The target is a carrier domain-containing protein from Cyanobacteriota.

Target sequence: MLTTLGKPSSLLHEIRLEKVGEWNLFKFSDTLQLLMESLLEKKKADQLTLEEIVEFETIGELDRIFTYINAMIVAQNANQ

Starting binder: SEEEFIEDLYDFLEEFLEEAKEKLEKIKNPRLKRKLRKVIEEIEKDVKDGKLSKEELAQKIIVLYQEVEKVEEEEEEEEQ

Co-folded model of the target and the binder:
Amino acid sequence: MLTTLGKPSSLLHEIRLEKVGEWNLFKFSDTLQLLMESLLEKKKADQLTLEEIVEFETIGELDRIFTYINAMIVAQNANQ
Amino acid sequence: SEEEFIEDLYDFLEEFLEEAKEKLEKIKNPRLKRKLRKVIEEIEKDVKDGKLSKEELAQKIIVLYQEVEKVEEEEEEEEQ
Repeated sequence: MLTTLGKPSSLLHEIRLEKVGEWNLFKFSDTLQLLMESLLEKKKADQLTLEEIVEFETIGELDRIFTYINAMIVAQNANQ
Repeated sequence: SEEEFIEDLYDFLEEFLEEAKEKLEKIKNPRLKRKLRKVIEEIEKDVKDGKLSKEELAQKIIVLYQEVEKVEEEEEEEEQ
């Protein structure tokens, strides 16, 4: 069964822009953060379903993607 | 791997662009709608021409998304 996490648009409402100093950076919502923490606990207990494994890995990929995007935002503003 | 990250980044950028297009169709101000549609068309042309680095593409799509979301939020507040 495919999860909605294969479509980043389904997660964009869980990712918000927050002003940090002179930058507008993307942040995970509290809901998405709690979901990540819940999936991590299930992983430690070896209780993830196949769908939850995909969900956990997709959230990790989102974190890498938005770390990259936030770095670009910081670099853009520094050059202005 | 770096190749997998780049592929995932492009997938997310495509989803950001598609989400921006969806939000744009909901924008009621016709001047802003035409302006933002023109920005989308320029991005898609630049992608087709192969003239953008991944960083340049990401920057353009993220700025577009931020602008569309801002207009959407402003119109929702006005409707209240």

All structures and effects on binding here are computed estimates, presumably sensible but never measured.

## Candidate 1

Carrying Asp8→Glu and Glu19→Ile, the binder is predicted to bind much like the starting design, which remains the incumbent. Binder residue 8 trades an unfavorable approach to the like-charged target Glu61 for contact with target Pro8. Ile19 keeps target Leu12 and adds His13. Neither these changes nor rearranged contacts along binder helix 3 bring a net gain.

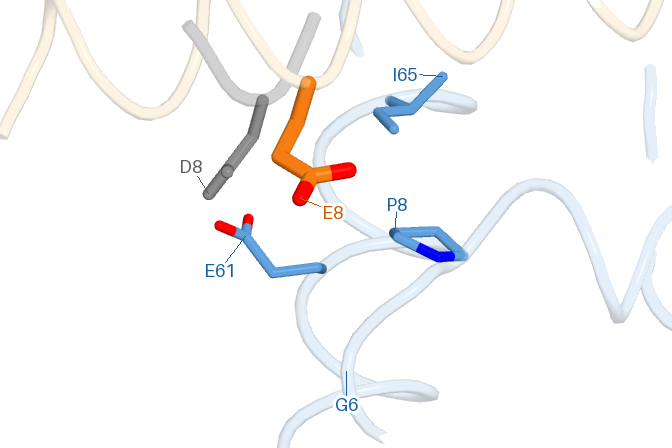
Asp8→Glu, with the old side chain gray, the new one orange, and target Gly6, Pro8, Glu61 and Ile65 blue. The close-ups each come from a single predicted structure, whose polar contacts are dashed; the description keeps to bonds found in a majority of the models.

## Candidate 2

Predicted binding strength for the Phe12→Met, Phe16→Tyr variant is lower than for the incumbent. Binder Phe12 rests against target Leu62 and Ile65, and Phe16 against target Leu12. The variant cannot be placed reliably, so disruption of this hydrophobic patch is only an inference.

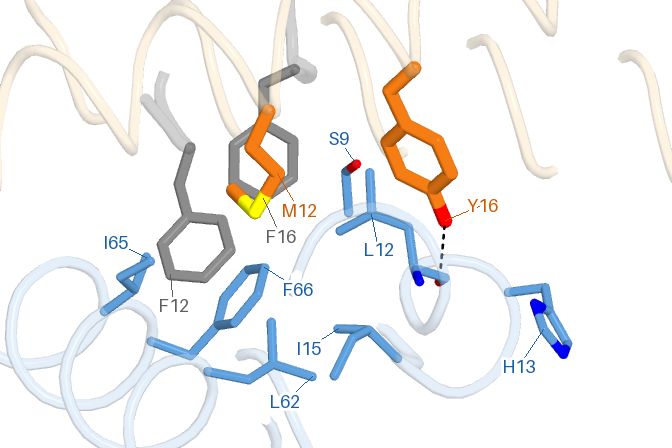
Phe12→Met and Phe16→Tyr near target Leu12, Leu62, Ile65 and Phe66.

## Candidate 3

With Glu55→Lys and Gln59→Asn introduced, modelled affinity holds steady, and neither is kept. Binder residue 55 lies against target Met72 with either charge. Asn59 turns a glancing contact with target Gln76 into a hydrogen bond, without evident benefit.

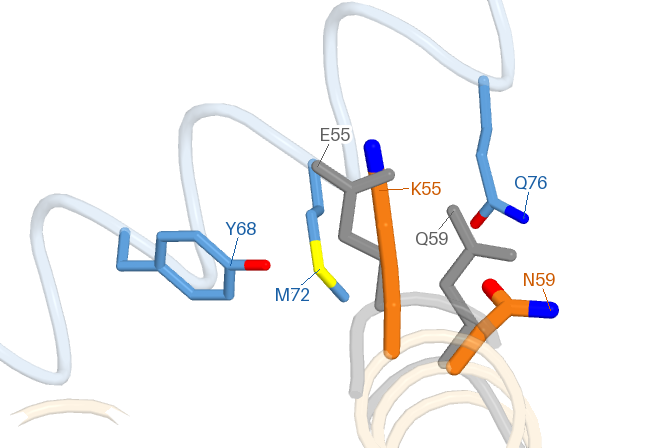
Glu55→Lys and Gln59→Asn beside target Tyr68, Met72 and Gln76.

## Candidate 4

If the binder takes on Phe5→Ala and Tyr65→Phe, its engagement with the target is expected to be greatly enhanced. Binder Tyr65 has no stable partner, whereas Phe65 settles among target Leu12, Ile15 and Phe26, a nonpolar group suited to an aromatic ring. Ala5 gives up target Arg64, Ile65 and Tyr68.

Elsewhere, binder Lys54 reaches target Tyr68, binder Ile61 reaches target Phe66, and binder Glu19 leaves target Leu12 to hydrogen-bond with Ser9. The new contacts plausibly outweigh the losses, though neither mutation is tested alone. This becomes the incumbent.

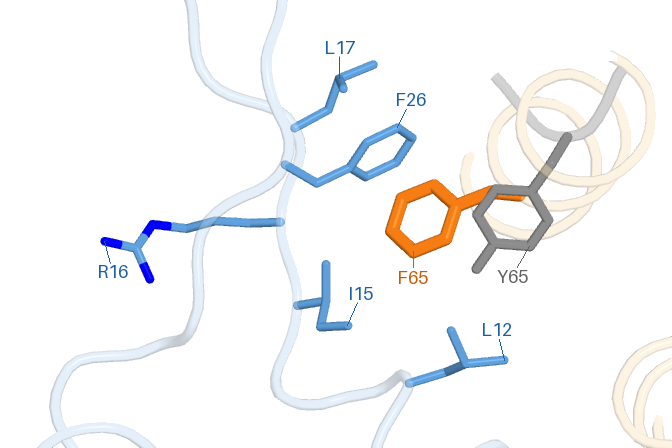
Tyr65→Phe among target Leu12, Ile15, Leu17 and Phe26.

## Candidate 5

Carrying Glu19→Asp and Gln59→Asn, the design is predicted to be a stronger binder than the incumbent. The shorter Asp19 keeps the hydrogen bond to target Ser9 and adds a salt bridge with target Lys7. Binder residue 59 still only grazes target Met72 and Gln76, making the charge pair the likelier cause. Both mutations carry forward.

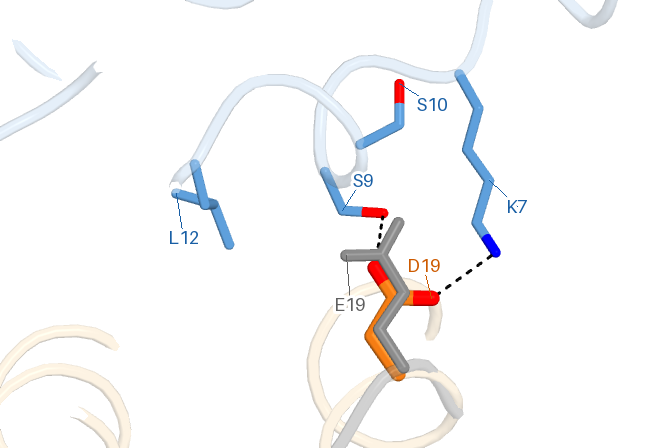
Glu19→Asp beside target Lys7, Ser9, Ser10 and Leu12.

## Candidate 6

Computed binding strength for the Asp19→Tyr, Asn59→Leu variant is lower than for the incumbent. Tyr19 exchanges the polar links to target Lys7 and Ser9 for packing against Leu12 and His13, while Leu59 meets target Met72. The binder shifts: its Phe16 gains target Phe26 and Phe66, but its Lys54 and Ile61 lose target Tyr68 and Phe66. The added packing apparently fails to compensate.

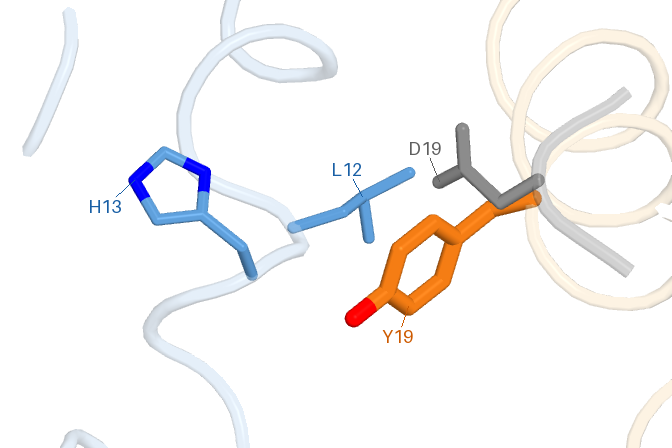
Asp19→Tyr near target Leu12 and His13, with the old binder laid onto the new pose.

## Candidate 7

With Ala5→Phe, Asp8→Met, Glu15→Asp and Phe65→Tyr introduced, predicted affinity rises. Phe5 regains target Arg64, Ile65 and Tyr68. Met8 replaces a scarcely engaged acid with a neutral chain lying against target Glu61 and Ile65. Tyr65 retains the ring's packing and adds a hydrogen bond to the backbone of target Ile15. Asp15 stays against target Lys7 but loses the hydrogen bonds to Ser9. The credit cannot be divided, and all four enter the new incumbent.

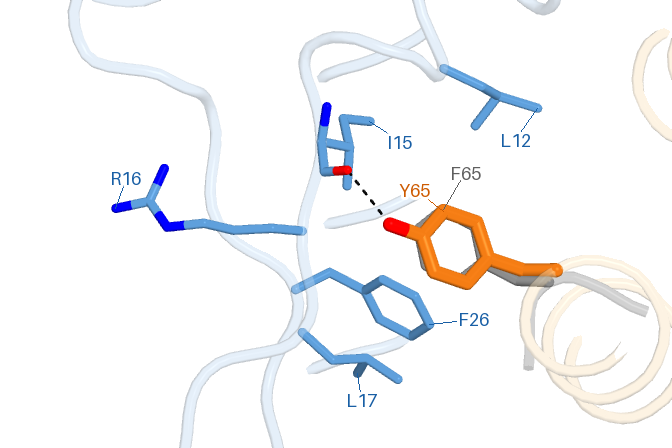
Phe65→Tyr among target Leu12, Ile15, Leu17 and Phe26.

## Candidate 8

If the binder takes on Asn59→Glu and Ile62→Ala, its engagement is expected to be severely impaired. Binder Ile62 spans target Phe26, Ile69 and Ile73, while Ala62 reaches only Phe26. A lone methyl may be too small for this hydrophobic surface, though the new charge at the peripheral Glu59 could also contribute.

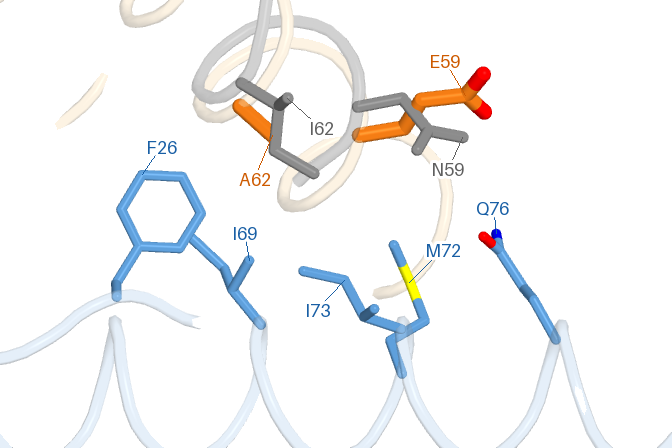
Ile62→Ala and Asn59→Glu facing target Phe26, Ile69, Met72 and Ile73.

## Candidate 9

Carrying Leu9→Gly and Lys54→Arg, the binder is predicted to be far weaker than the incumbent. Binder Leu9 normally touches target Ile65, and Lys54 target Tyr68. No dependable pose emerges, but glycine removes a nonpolar side chain and may also loosen helix 1.

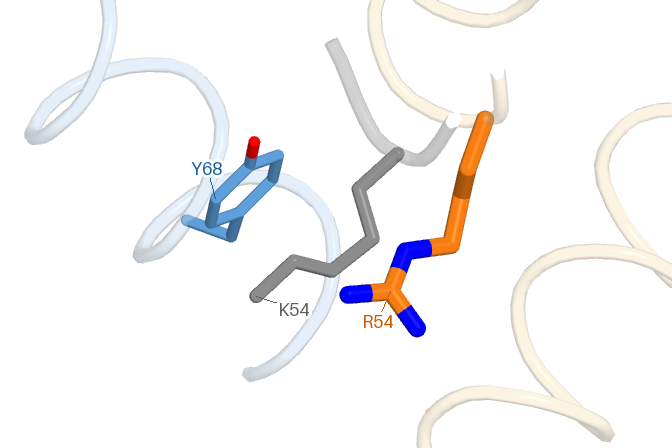
Lys54→Arg beside target Tyr68, with the variant laid onto the incumbent's pose.

## Candidate 10

Modelled binding strength for the Phe12→His, Phe16→Val, Lys54→Phe, Ile62→Trp variant is far below the incumbent's. In the incumbent, Phe12 nestles among target Pro8, Ser9, Leu12, Leu62, Ile65 and Phe66. Polar histidine may suit that site poorly, and tryptophan may crowd the space binder Ile62 fills. With four mutations and an uncertain placement, the cause stays open.

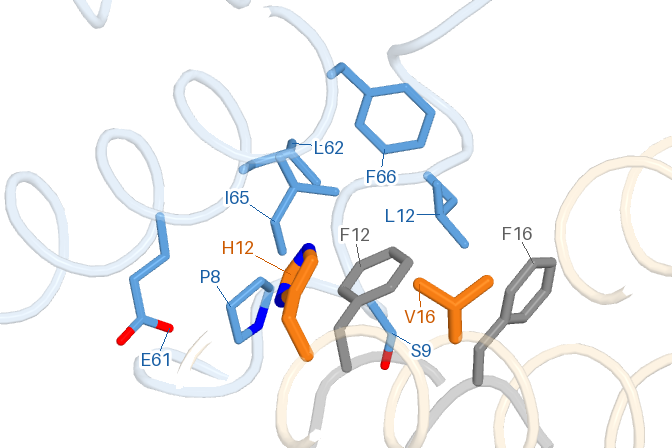
Phe12→His and Phe16→Val laid onto the incumbent's pose, near target Leu12, Leu62, Ile65 and Phe66.

## Candidate 11

With Phe12→Val, Asp15→Gln, Lys54→Met and Ile62→Met introduced, computed affinity falls sharply. No trustworthy contacts are available for the variant. Valine is hydrophobic but probably underfills the site of binder Phe12, and Gln15 removes a negative charge beside target Lys7. Either methionine may also matter.

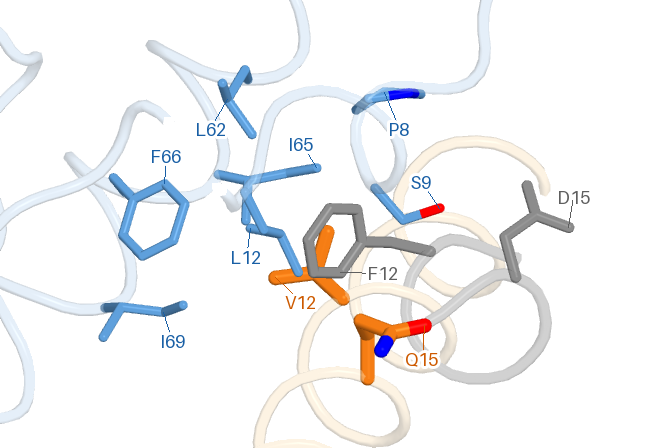
Phe12→Val and Asp15→Gln near target Pro8, Ser9, Leu12 and Phe66.

## Candidate 12

If the binder takes on Arg37→Glu and Gln66→Leu, its engagement is predicted to be preserved. Binder residue 37, on helix 2, has no lasting target contact in either form, and residue 66 only brushes target Leu17. Binder Tyr65 loses target Leu12 at no apparent cost. The incumbent stays.

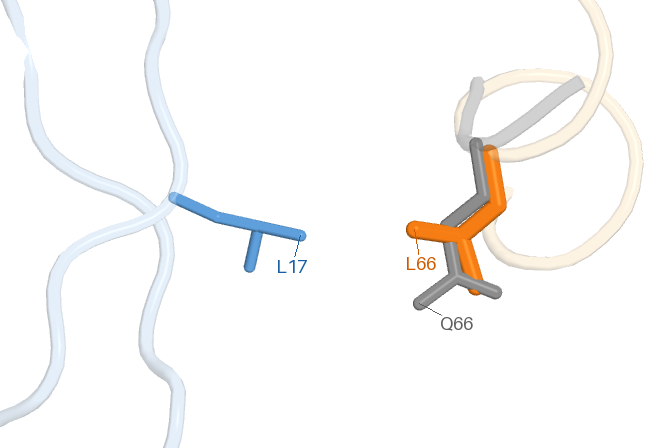
Gln66→Leu beside target Leu17.

## Candidate 13

Carrying Phe16→Tyr and Tyr65→His, the design is expected to bind far more weakly than the incumbent. His65 keeps the backbone hydrogen bond and contact with target Phe26, but loses packing against target Leu12, Ile15 and Leu17. That loss is a plausible cause. However, Tyr16, although still against target Leu12, also appears in the unfavorable candidate 2 and may share responsibility.

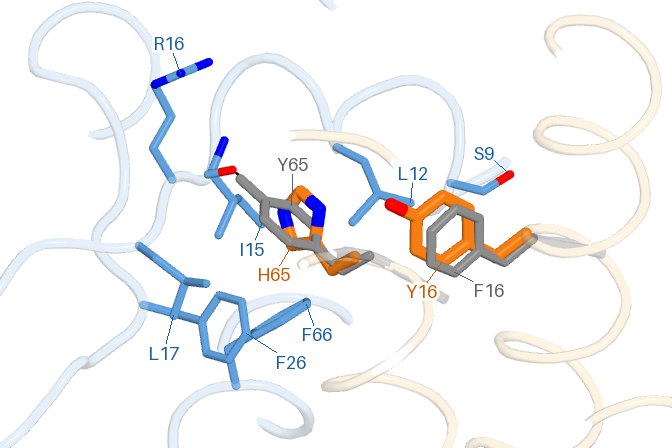
Tyr65→His and Phe16→Tyr near target Leu12, Ile15, Leu17 and Phe26.

## Candidate 14

Predicted binding strength for the Met8→Glu, Ile62→Val variant is level with the incumbent, which stays. Glu8 replaces methionine's packing with a salt bridge to target Arg64, while nearing the like-charged target Glu61. Val62 keeps only target Phe26, just as alanine does in candidate 8, so those lost contacts alone cannot explain the earlier drop. Valine's extra bulk or the salt bridge may compensate.

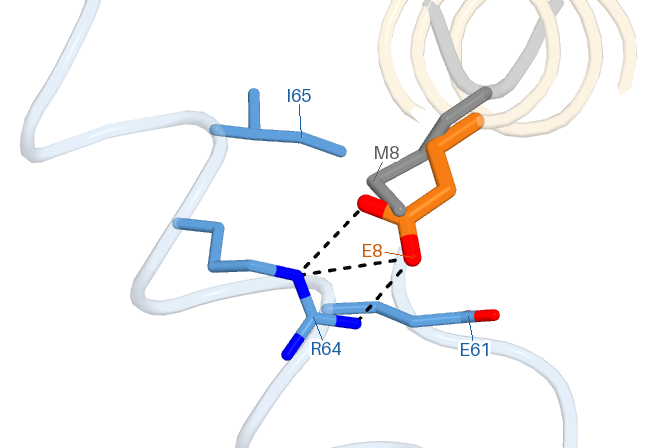
Met8→Glu beside target Glu61, Arg64 and Ile65.

## Candidate 15

With Phe5→Ala, Phe12→Tyr, Phe16→Lys and Asp19→Ser introduced, modelled affinity drops steeply. The binder finds no convincing placement. Ala5 is tolerated in candidate 4, so suspicion falls more on a hydroxyl in the largely nonpolar site of binder Phe12, a charge beside target Leu12, and removal of the acid paired with target Lys7.

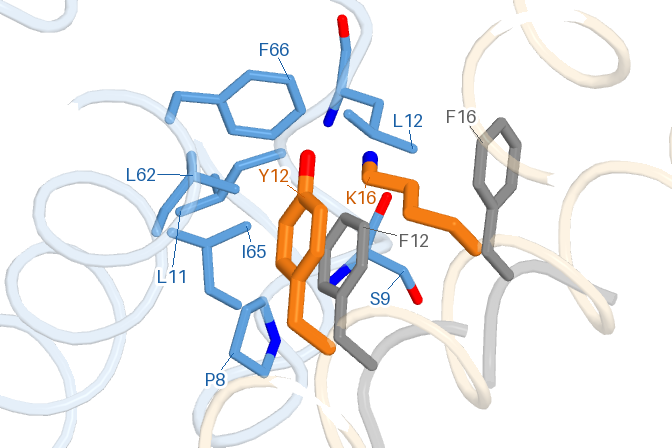
Phe12→Tyr and Phe16→Lys laid onto the incumbent's pose, near target Leu12, Leu62, Ile65 and Phe66.

## Candidate 16

If the binder takes on Glu55→Asp and Ile61→Lys, its engagement is predicted to be greatly impaired. In the incumbent, Glu55 leans on target Met72 and Ile61 on target Ile69. The new geometry is unresolved, but forcing a charge against Ile69 is plausibly costly.

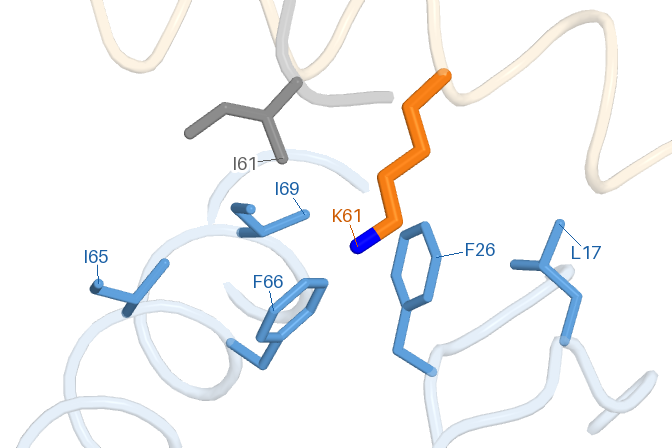
Ile61→Lys laid onto the incumbent's pose, near target Phe26, Phe66 and Ile69.

## Candidate 17

Carrying Phe5→Tyr, Asp19→Pro, Glu55→Gln and Tyr65→Phe, the binder is expected to be weaker than the incumbent. Pro19 loses the links to target Lys7 and Ser9 and may distort helix 1. Tyr5 keeps target Tyr68 and hydrogen-bonds to the backbone of target Arg64, but loses target Ile65. Gln55 and Phe65 retain their packing, the latter without its hydrogen bond. Proline is a reasonable but unproven suspect.

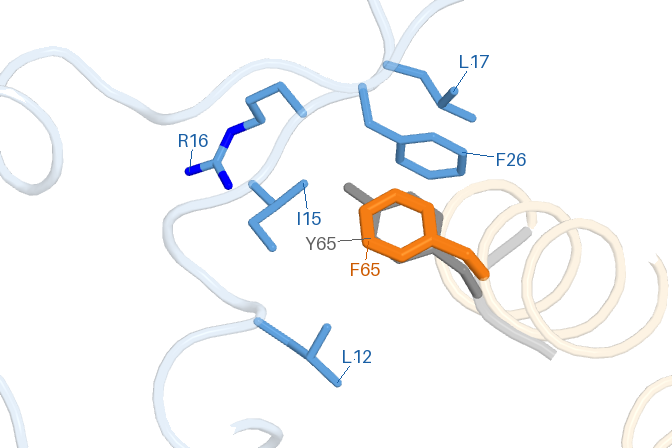
Tyr65→Phe facing target Leu12, Ile15, Leu17 and Phe26.

## Candidate 18

Computed binding strength for the Glu55→Ile, Ile61→Arg variant is far lower than for the incumbent. As in candidate 16, a cation replaces the hydrophobic partner of target Ile69 and no reliable complex results. The repetition points toward binder position 61, although position 55 changes both times.

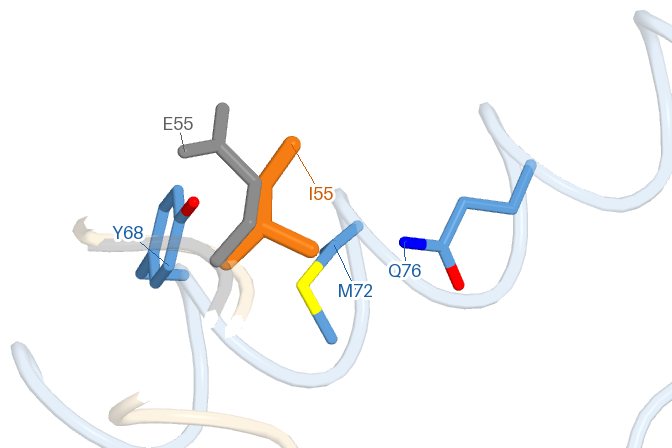
Glu55→Ile laid onto the incumbent's pose, near target Tyr68, Met72 and Gln76.

## Candidate 19

With Glu55→Lys and Tyr65→Phe introduced, predicted affinity holds steady, and the incumbent stays. Lys55 still meets target Met72. Phe65 loses the backbone hydrogen bond but keeps target Leu12, Ile15, Leu17 and Phe26, suggesting that the ring matters more than its hydroxyl.

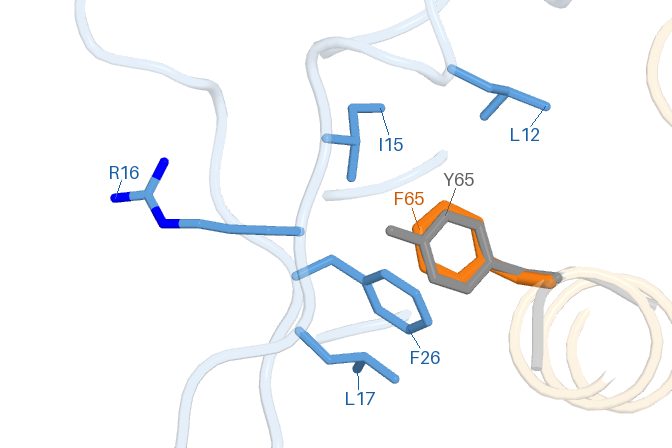
Tyr65→Phe beside target Leu12, Ile15, Leu17 and Phe26.

## What the target wants

Candidate 7 is the best design, with a confidently modelled interface and far better predicted binding than the start. Its net mutations are Asp8→Met, Glu15→Asp, Glu19→Asp and Gln59→Asn, since positions 5 and 65 return to their original residues.

Final binder: SEEEFIEMLYDFLEDFLEDAKEKLEKIKNPRLKRKLRKVIEEIEKDVKDGKLSKEELANKIIVLYQEVEKVEEEEEEEEQ

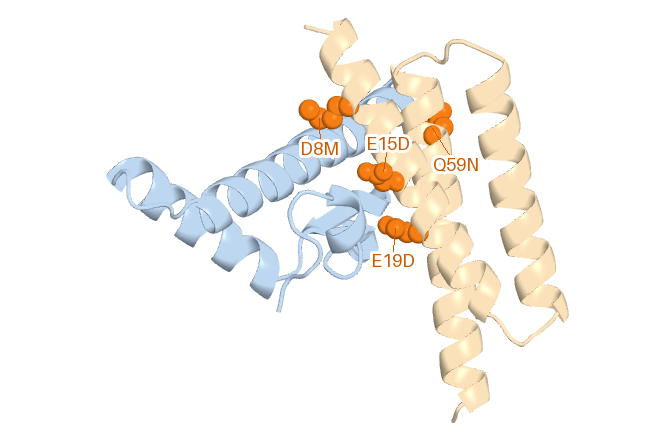
The final complex, with the target pale blue, the binder pale orange, and side chains that differ from the start as orange spheres.

The predictions favor a hydrophobic face across binder helices 1 and 3, although mutations always come in groups and individual preferences remain inferences. On helix 1, they favor Phe12 in the site lined by target Leu12, Leu62, Ile65 and Phe66, flanked by binder Leu9 and Phe16. At the edge, a short acid at binder position 19 pairs with target Lys7 and Ser9. Binder Phe5 and Met8 add packing but appear replaceable.

On helix 3, they favor branched nonpolar side chains at 61 and 62, facing target Phe26, Ile69 and Ile73, and tyrosine or phenylalanine at 65, against target Ile15, Leu17 and Phe26. Binder positions 37, 55 and 66 tolerate some change. The predictions argue against positive charge at 61, alanine at 62, histidine at 65, smaller or more polar residues at 12 and 16, and helix-weakening glycine at 9 or proline at 19.